The target is a putative toxin-antitoxin system toxin component of the PIN family.

Target sequence: MALKRIVIDTCVIESALRSRLGASFQILKNINRNRFRFGISVPLYLEYESRIEMLFNSHLLKVSQKAKDAILKALVFYADEVPIFYRIRPNLKDENDNMVFECAANYNSDYILTHNIKDFRKSELALYHFMVISPGVFVKEVLHG

Starting minibinder sequence: MLERLIKAIADFLDMSEEEFKSLGFKFELDGDTLTLEGEDGDVEHEATLTLDGDMTIESDSDDISDDFYALVWLISLAFVRFAQQ

Co-folded model of the target and the binder:
Amino acid sequence: MALKRIVIDTCVIESALRSRLGASFQILKNINRNRFRFGISVPLYLEYESRIEMLFNSHLLKVSQKAKDAILKALVFYADEVPIFYRIRPNLKDENDNMVFECAANYNSDYILTHNIKDFRKSELALYHFMVISPGVFVKEVLHG
Amino acid sequence: MLERLIKAIADFLDMSEEEFKSLGFKFELDGDTLTLEGEDGDVEHEATLTLDGDMTIESDSDDISDDFYALVWLISLAFVRFAQQ
Repeated sequence: MALKRIVIDTCVIESALRSRLGASFQILKNINRNRFRFGISVPLYLEYESRIEMLFNSHLLKVSQKAKDAILKALVFYADEVPIFYRIRPNLKDENDNMVFECAANYNSDYILTHNIKDFRKSELALYHFMVISPGVFVKEVLHG
Repeated sequence: MLERLIKAIADFLDMSEEEFKSLGFKFELDGDTLTLEGEDGDVEHEATLTLDGDMTIESDSDDISDDFYALVWLISLAFVRFAQQ
């Protein structure tokens, strides 16, 4: 059985931690279920860490310090580590989007999951085989399909 | 069995076994099912966790705190991991 490989944009991680009711949480809930593989590069991990710390310090993530640290450890534990062999600059305006794209290319991903699909709608995306889709589409068409 | 599971959960959460026990969770392991009871403020909840990774929190209240829910989710991940060893 060939598992799909995904890269998860930081906004999806944030949505999953802020709401238990959406597709983003369904993805996070399933990271240990052998239903897909997800990749994290060092730059992407640092972005996850920064965003989670910001949410915690701003009281938008209302969990204990121990739970916050454990969430980060769980993501690293279940992720594939993606070394960056090929520096890729697709000229996206947001450098965080460039990091996600670069991770996906180096991981040989099937999908990038994001809420901001239009931020990835550039002509350069046509050079790569992965698709940029929402968490909702992924849950409906890939997890449940 | 149960004592080794509690230690494994504590290790996964990066807590000493004493720290974890101080949280006051009460566990019952029956085959593939881990049932836990825990306090969330003044309210006690019961969670049922399976080796398939399913988790259910039963409560007469909609007031399950984010921290309690996150801890139960992390315990579920640790339980599945423990069973795979």

Nothing here was measured experimentally; the structures and the effects on binding are all computational predictions.

The first round changed the binder's A70→S, in helix 3, and the calculation disfavored it. The alanine had only grazed target V63 and A67, yet with serine the binder could no longer be placed with confidence. A hydroxyl may be costly beside those nonpolar side chains, where it would have little to hydrogen-bond with.

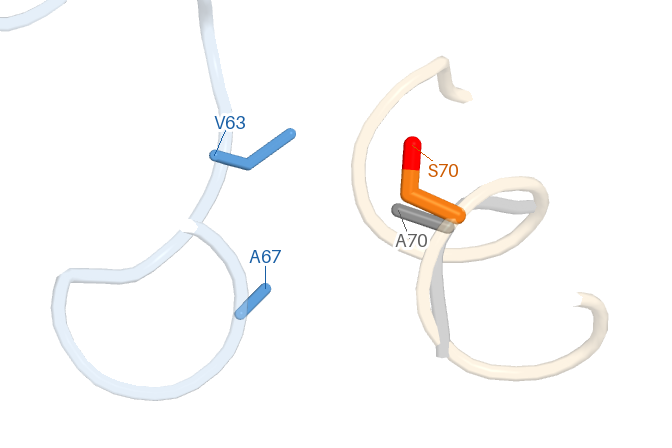
Binder A70→S, overlaid on the earlier pose beside target V63 and A67, with the old side chain gray, the new one orange and target residues blue. Throughout, dashed lines are the polar contacts of just the one model drawn; a bond that most other predictions lack is treated as absent in the text.

Round two combined F12→S in helix 1 with D66→Q and S76→Q in helix 3, and was predicted to destabilize the complex. Binder D66 had formed a salt bridge with target R20 and rested against K62. Binder F12 had brushed target A74 and Y78, as binder S76 had target N32. No reliable pose emerged. Losing a charge or an aromatic ring could each have mattered, but their effects could not be separated.

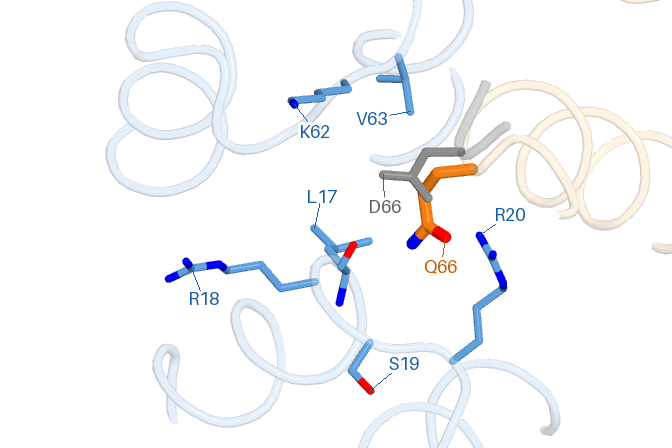
Binder D66→Q on the earlier pose, with target L17, R18, S19, R20, K62 and V63.

Next came D67→K in helix 3, which was disfavored. The aspartate had lain against target V63 and S64, hydrogen-bonding to both the side chain and backbone of S64, while its own backbone paired with that of target K62. A lysine side chain cannot accept hydrogen bonds as a carboxylate does, which probably contributed to the uncertain placement of this variant.

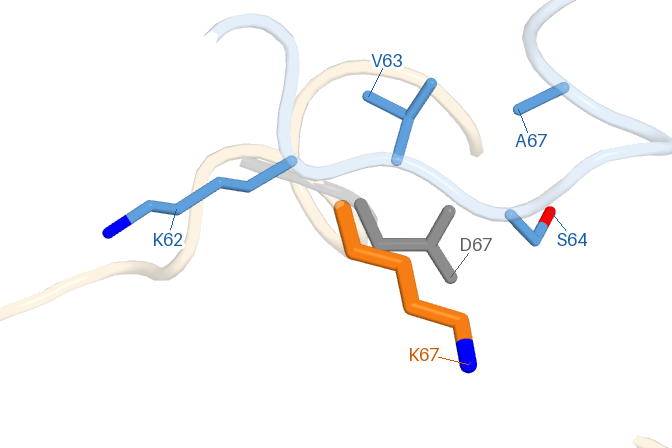
Binder D67→K on the earlier pose, with target K62, V63, S64 and A67.

L74→I, further along helix 3, left the predicted stability about the same. Isoleucine sat against target A70 as leucine had, suggesting room for either branching pattern at this size. Backbone hydrogen bonds appeared from binder F12 to target K73 and from binder I64 to target R20, without a clear net benefit. The starting design remained the current lead.

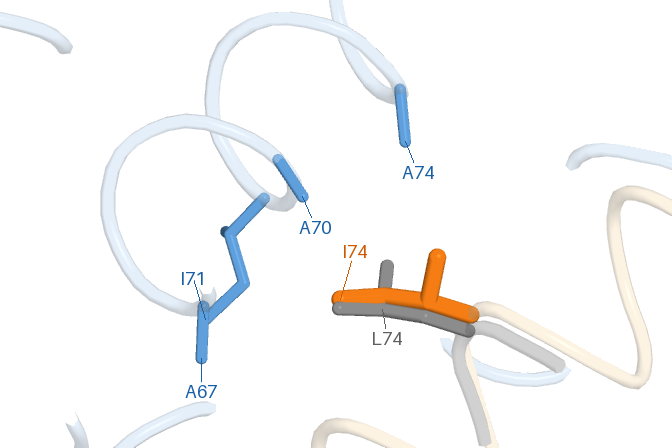
Binder L74→I among target A67, A70, I71 and A74.

Round five tried D67→E, and the calculation favored it. Glutamate kept the packing against target V63 and S64 and the hydrogen bonds to S64, although the backbone pairing with target K62 went. Elsewhere, binder W73 gained a hydrogen bond to the backbone of target L28 and binder L77 reached target I31, while binder D52 lost its backbone bond to target R33. Perhaps the longer acid held S64 while letting the helix settle differently. This variant became the current lead.

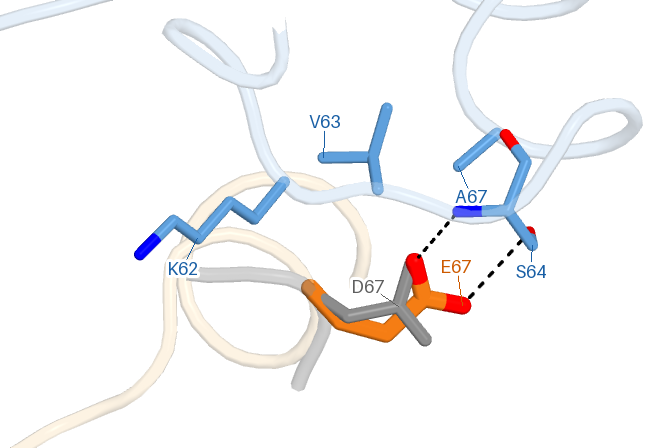
Binder D67→E beside target K62, V63, S64 and A67.

M15→Y, in the loop after helix 1, was predicted to stabilize the complex and was carried forward. Tyrosine lay against target K66 as methionine had, and added a hydrogen bond to the backbone of target A67. Binder D52 and D54 engaged target R33, whereas binder F12 lost its packing with target A74 and Y78, and binder L77 its backbone bond to target N32. A ring that both packs and offers a hydroxyl plausibly suited this spot, though the wider shifts may also have counted.

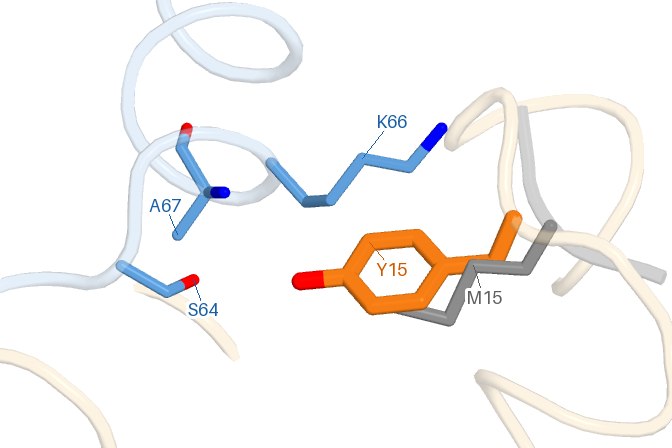
Binder M15→Y with target S64, K66 and A67.

Round seven brought together D52→K, S76→N and L77→I, a set the calculation strongly disfavored. In the current lead, the binder's loop residue D52 made a backbone hydrogen bond to target R33. On helix 3, S76 skimmed target N32, and L77 nestled among target I31, N32 and Y78. The variant had no dependable pose. A positive charge near that arginine and a β-branched side chain at 77 were both reasonable suspects.

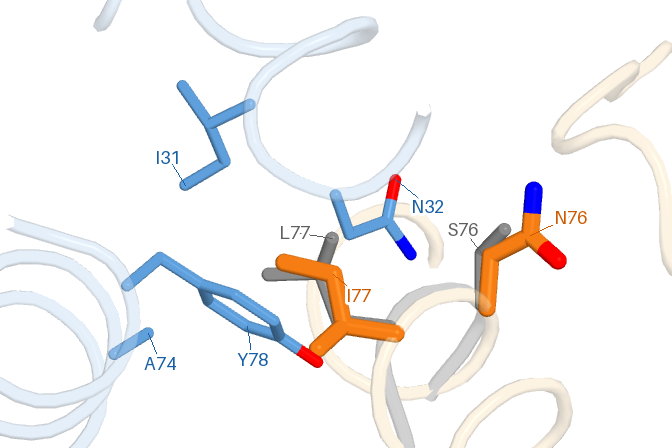
Binder L77→I and S76→N on the earlier pose, with target I31, N32, A74 and Y78.

Q84→R, near the binder's C terminus, was predicted to destabilize the complex substantially. Glutamine had made no consistent contact with the target, whereas arginine hydrogen-bonded to the backbone of target N32. The contacts did not explain the result, and an added hydrogen bond was evidently no guarantee of a better prediction.

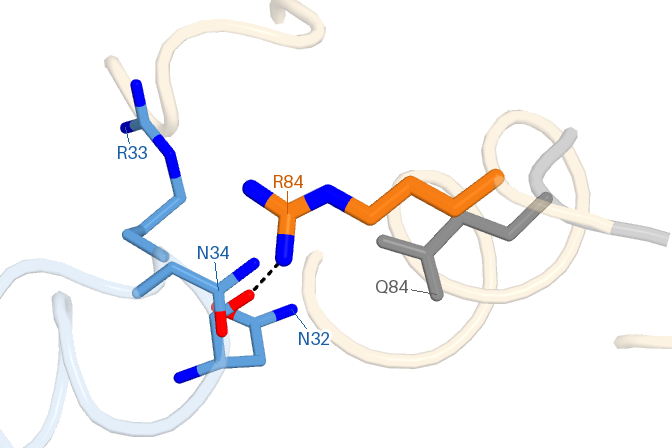
Binder Q84→R near target N32, R33 and N34.

With L74→F, round nine produced a strongly disfavored variant. The leucine of the current lead fitted against target A70 and I71, and phenylalanine left the binder without a convincing placement. Since isoleucine had been tolerated here, the likely problem was bulk or shape: a rigid ring may not fit where the two helices meet.

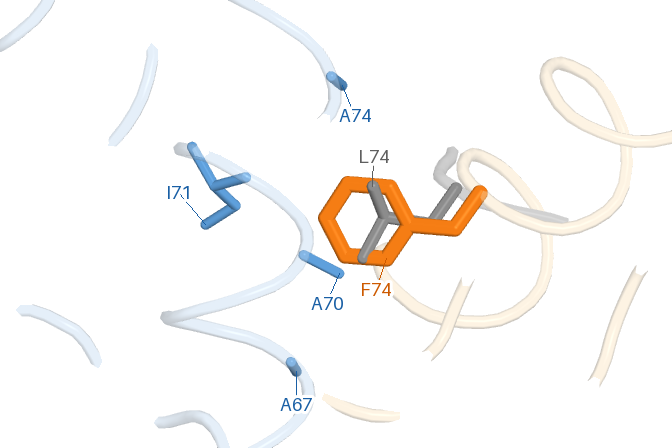
Binder L74→F facing target A67, A70, I71 and A74.

R81→I, late in helix 3, brought a large predicted destabilization. Arginine had leaned on target F77, and with isoleucine the docking became uncertain. A long, flexible side chain ending in a flat cation can lie across an aromatic ring. Isoleucine, although more hydrophobic, presumably lacked the reach or shape to replace it.

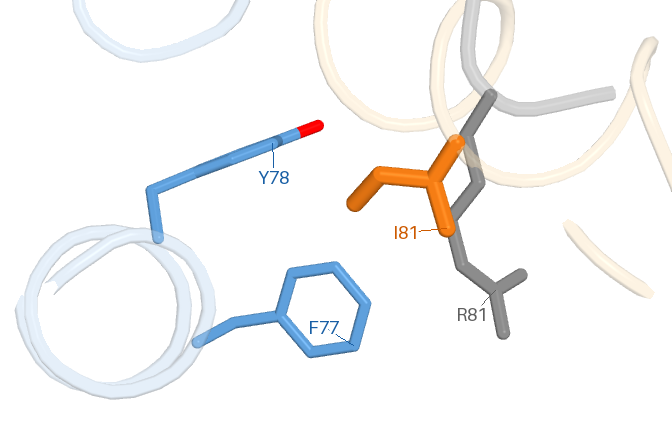
Binder R81→I beside target F77 and Y78.

Round eleven made D11→N in helix 1, D14→E in the following loop and E19→M in helix 2; together they were heavily disfavored. Binder D11 had lightly touched target K73, while binder D14 and E19 held target K66 through a backbone hydrogen bond and a salt bridge, respectively. No trustworthy pose remained. Removing acids near these lysines may have weakened the predicted attraction, but no single change could be blamed.

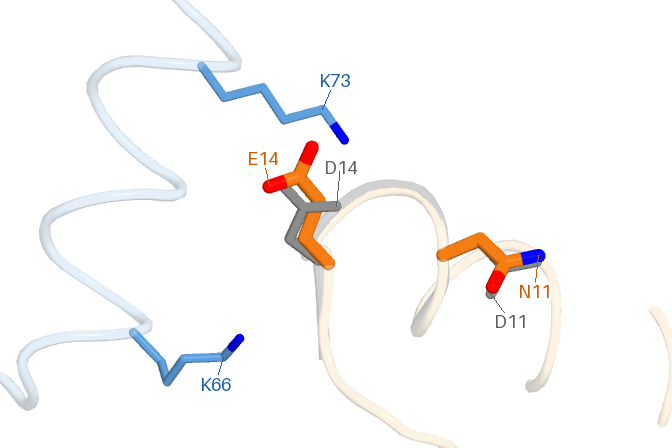
Binder D14→E and D11→N on the earlier pose, with target K66 and K73.

The combination of I64→V, E67→Y and R81→M was predicted to destabilize the complex markedly. The binder's loop residue I64 had packed against target R20 and bonded to it through the backbone, binder E67 had gripped the target's K62 to S64 stretch, and binder R81 had covered target F77. The variant could not be placed reliably. That was consistent with the earlier single changes that removed the acid at 67 or the arginine at 81, though the individual shares here were unknown.

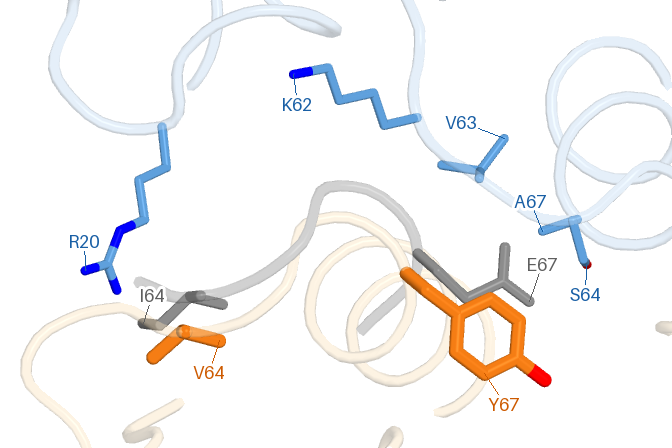
Binder E67→Y and I64→V with target R20, K62, V63, S64 and A67.

Round thirteen paired M55→E in strand 4 with D66→E in helix 3, and the pair was favored by the calculation. Methionine had rested on target F25 and K29; glutamate kept the K29 contact and formed a salt bridge with target R20. Binder E66 retained the packing and hydrogen bond to target K62 but no longer met L61.

The backbone bond to target R33 passed from binder D52 to L51, and binder D54 lost its salt bridge there. Binder Y69 gained a backbone bond to target R20 as binder I64 stopped packing against it, and binder F12 regained target Y78. An acid between two basic target residues was an attractive explanation, but this round did not isolate it. Both changes entered the current lead.

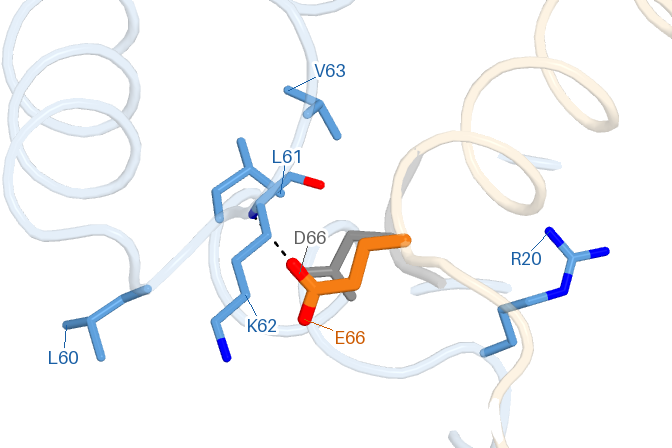
Binder D66→E with target R20, L60, L61, K62 and V63.

The calculation was essentially indifferent to L49→I in strand 3. Leucine had no persistent target contact, and isoleucine only just reached target R33. Binder T50 and S76 gained hydrogen bonds to that arginine, and binder Q84 to the backbone of target N32, while binder E55 and Y69 lost their bonds to target R20. The gains and losses may have offset each other, and the change was not kept.

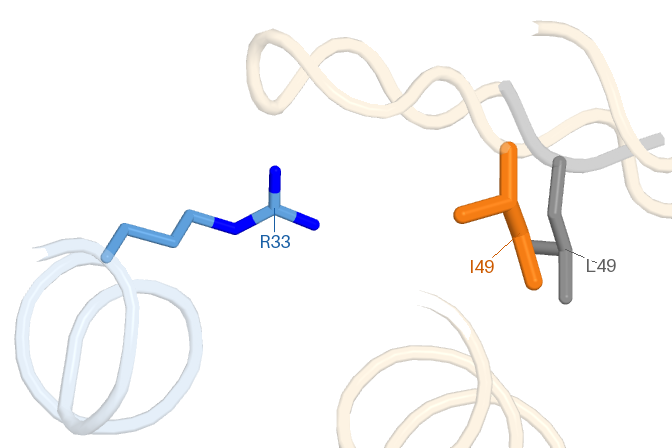
Binder L49→I near target R33.

In round fifteen, L77→K and V80→K were predicted to destabilize the complex severely. On helix 3, L77 had contacted target I31, N32 and Y78, and V80 had lain against target N32. With the lysines, no credible binding pose was found. Partly burying charges against this patch, close to the target's own K29 and R33, was probably unfavorable.

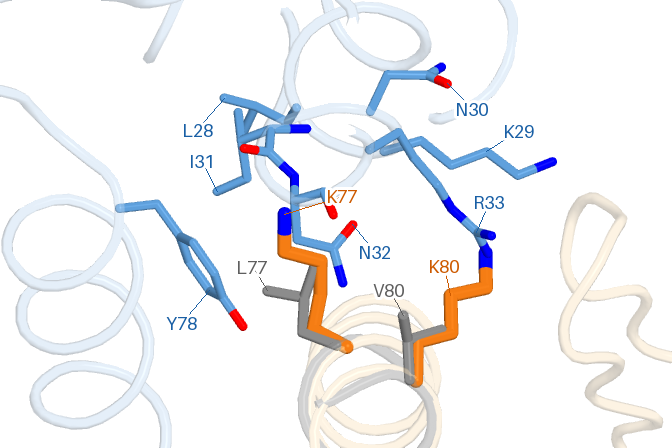
Binder L77→K and V80→K on the earlier pose, with target L28 through R33 and Y78.

E55→Y, made alone, was disfavored. Tyrosine still lay against target K29 but could not form the salt bridge with target R20, and binder Y69 also lost its backbone bond to R20. The backbone bond to target R33 moved back from binder L51 to D52, and binder D54 paired with target K29, apparently without compensating. This supported a role for the negative charge at 55.

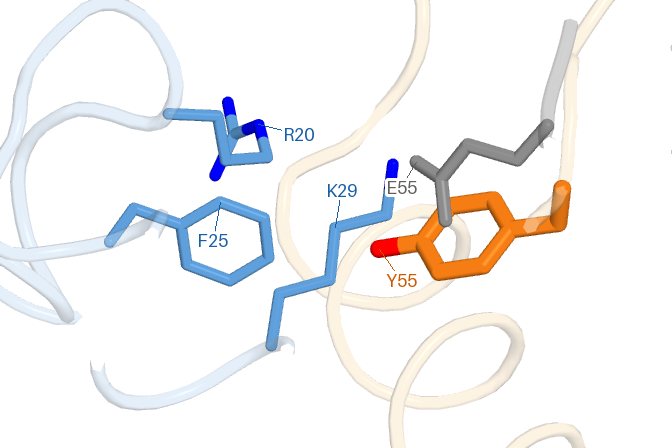
Binder E55→Y among target R20, F25 and K29.

Round seventeen introduced L13→N in helix 1 and L71→A in helix 3, which the calculation disfavored by a wide margin. Binder L13 had pressed against target A70, while binder L71 had only a glancing contact with target A67. The variant's position on the target was unresolved. Removing both leucines may have disturbed the binder's own packing as well as the interface.

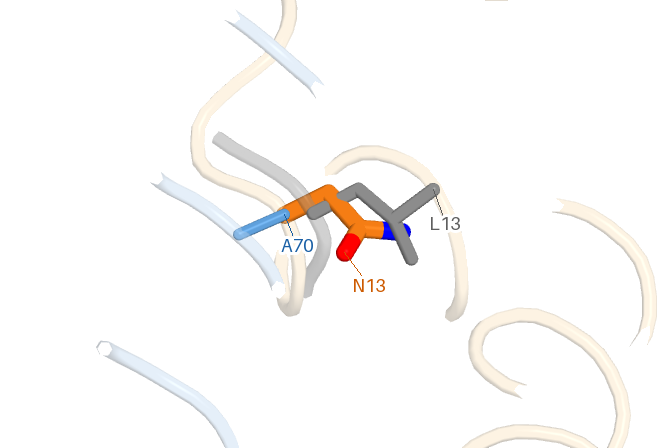
Binder L13→N beside target A70.

E55→Y then returned alongside the loop changes D62→A and Q84→R, giving a large predicted loss of stability. Tyrosine again kept target K29 and gave up the salt bridge with R20. Neither residue at binder position 62 made a lasting contact, and both at 84 merely brushed target N32. Binder L77 gained a backbone bond to target Y78, but binder F12, L51 and Y69 lost interactions with target Y78, R33 and R20, respectively. The changes at 55 and 84 had each been disfavored alone, so little could be inferred about D62→A.

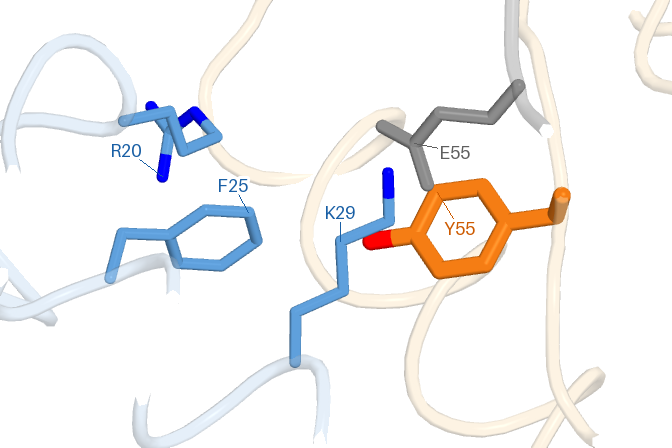
Binder E55→Y with target R20, F25 and K29.

Round nineteen combined D14→G, A78→V and Q84→R, and was predicted to stabilize the complex. Glycine preserved the loop's backbone hydrogen bond to target K66 but gave up packing against target K73, which binder F12 took over as it left target Y78. On helix 3, V78 just reached target Y78, where alanine had made no steady contact, while binder R84 lost glutamine's light touch on target N32. Binder E19 lost its salt bridge with target K66, and binder E67 its packing against target V63.

These contacts did not readily explain the gain. Glycine may have eased the loop, or valine improved local packing, but neither was tested alone. All three changes were kept, including the previously disfavored Q84→R, whose effect either depended on context or was outweighed.

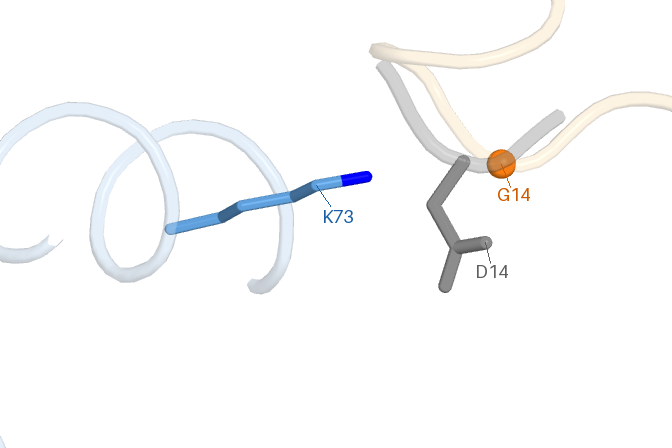
Binder D14→G beside target K73.

That variant was the best design of the run and was strongly favored over the start, with a confidently predicted interface. It carried D14→G, M15→Y, M55→E, D66→E, D67→E, A78→V and Q84→R.

Final sequence: MLERLIKAIADFLGYSEEEFKSLGFKFELDGDTLTLEGEDGDVEHEATLTLDGDETIESDSDDISEEFYALVWLISLVFVRFARQ

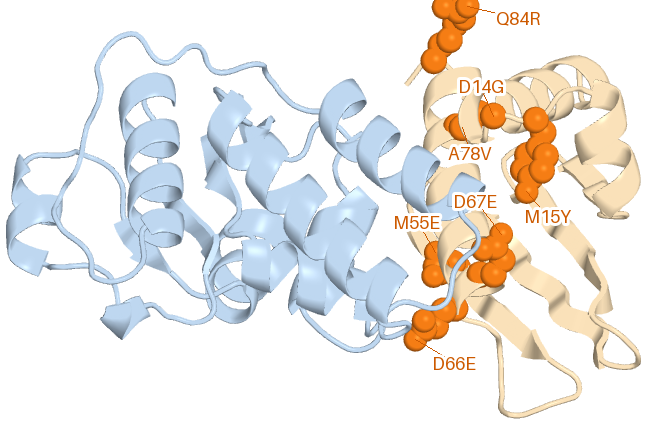
The whole final complex, with the target pale blue, the binder pale orange and side chains that differ from the start as orange spheres.

Taken together, the predictions favored a binder that laid a closely fitted, mostly nonpolar face of helix 3 on the target. Binder W73, never varied, lay against target F25, L28 and I71. Binder position 74 suited a leucine-sized aliphatic side chain facing target A70 and I71. Binder L77 met target I31, N32 and Y78, binder V80 covered target N32, and binder R81 reached target F77.

Around that face, the calculation favored well-placed acids: glutamate at binder position 67 to hydrogen-bond with target S64, and glutamate at 55 between target R20 and K29. Binder E66, against target K62, was favored only as part of a pair. On the other flank, tyrosine was preferred to methionine at binder position 15 against target K66, while backbone hydrogen bonds from binder F12, G14, L51, G53 and Y69 engaged the target's lysines and arginines.

The predictions argued against serine at binder position 70, lysine at 67, phenylalanine at 74, isoleucine at 81, tyrosine at 55, and arginine at 84 as a lone change. With less certainty, because the changes came in groups, they also argued against lysines at 77 and 80 and against giving up the leucines at 13 and 71.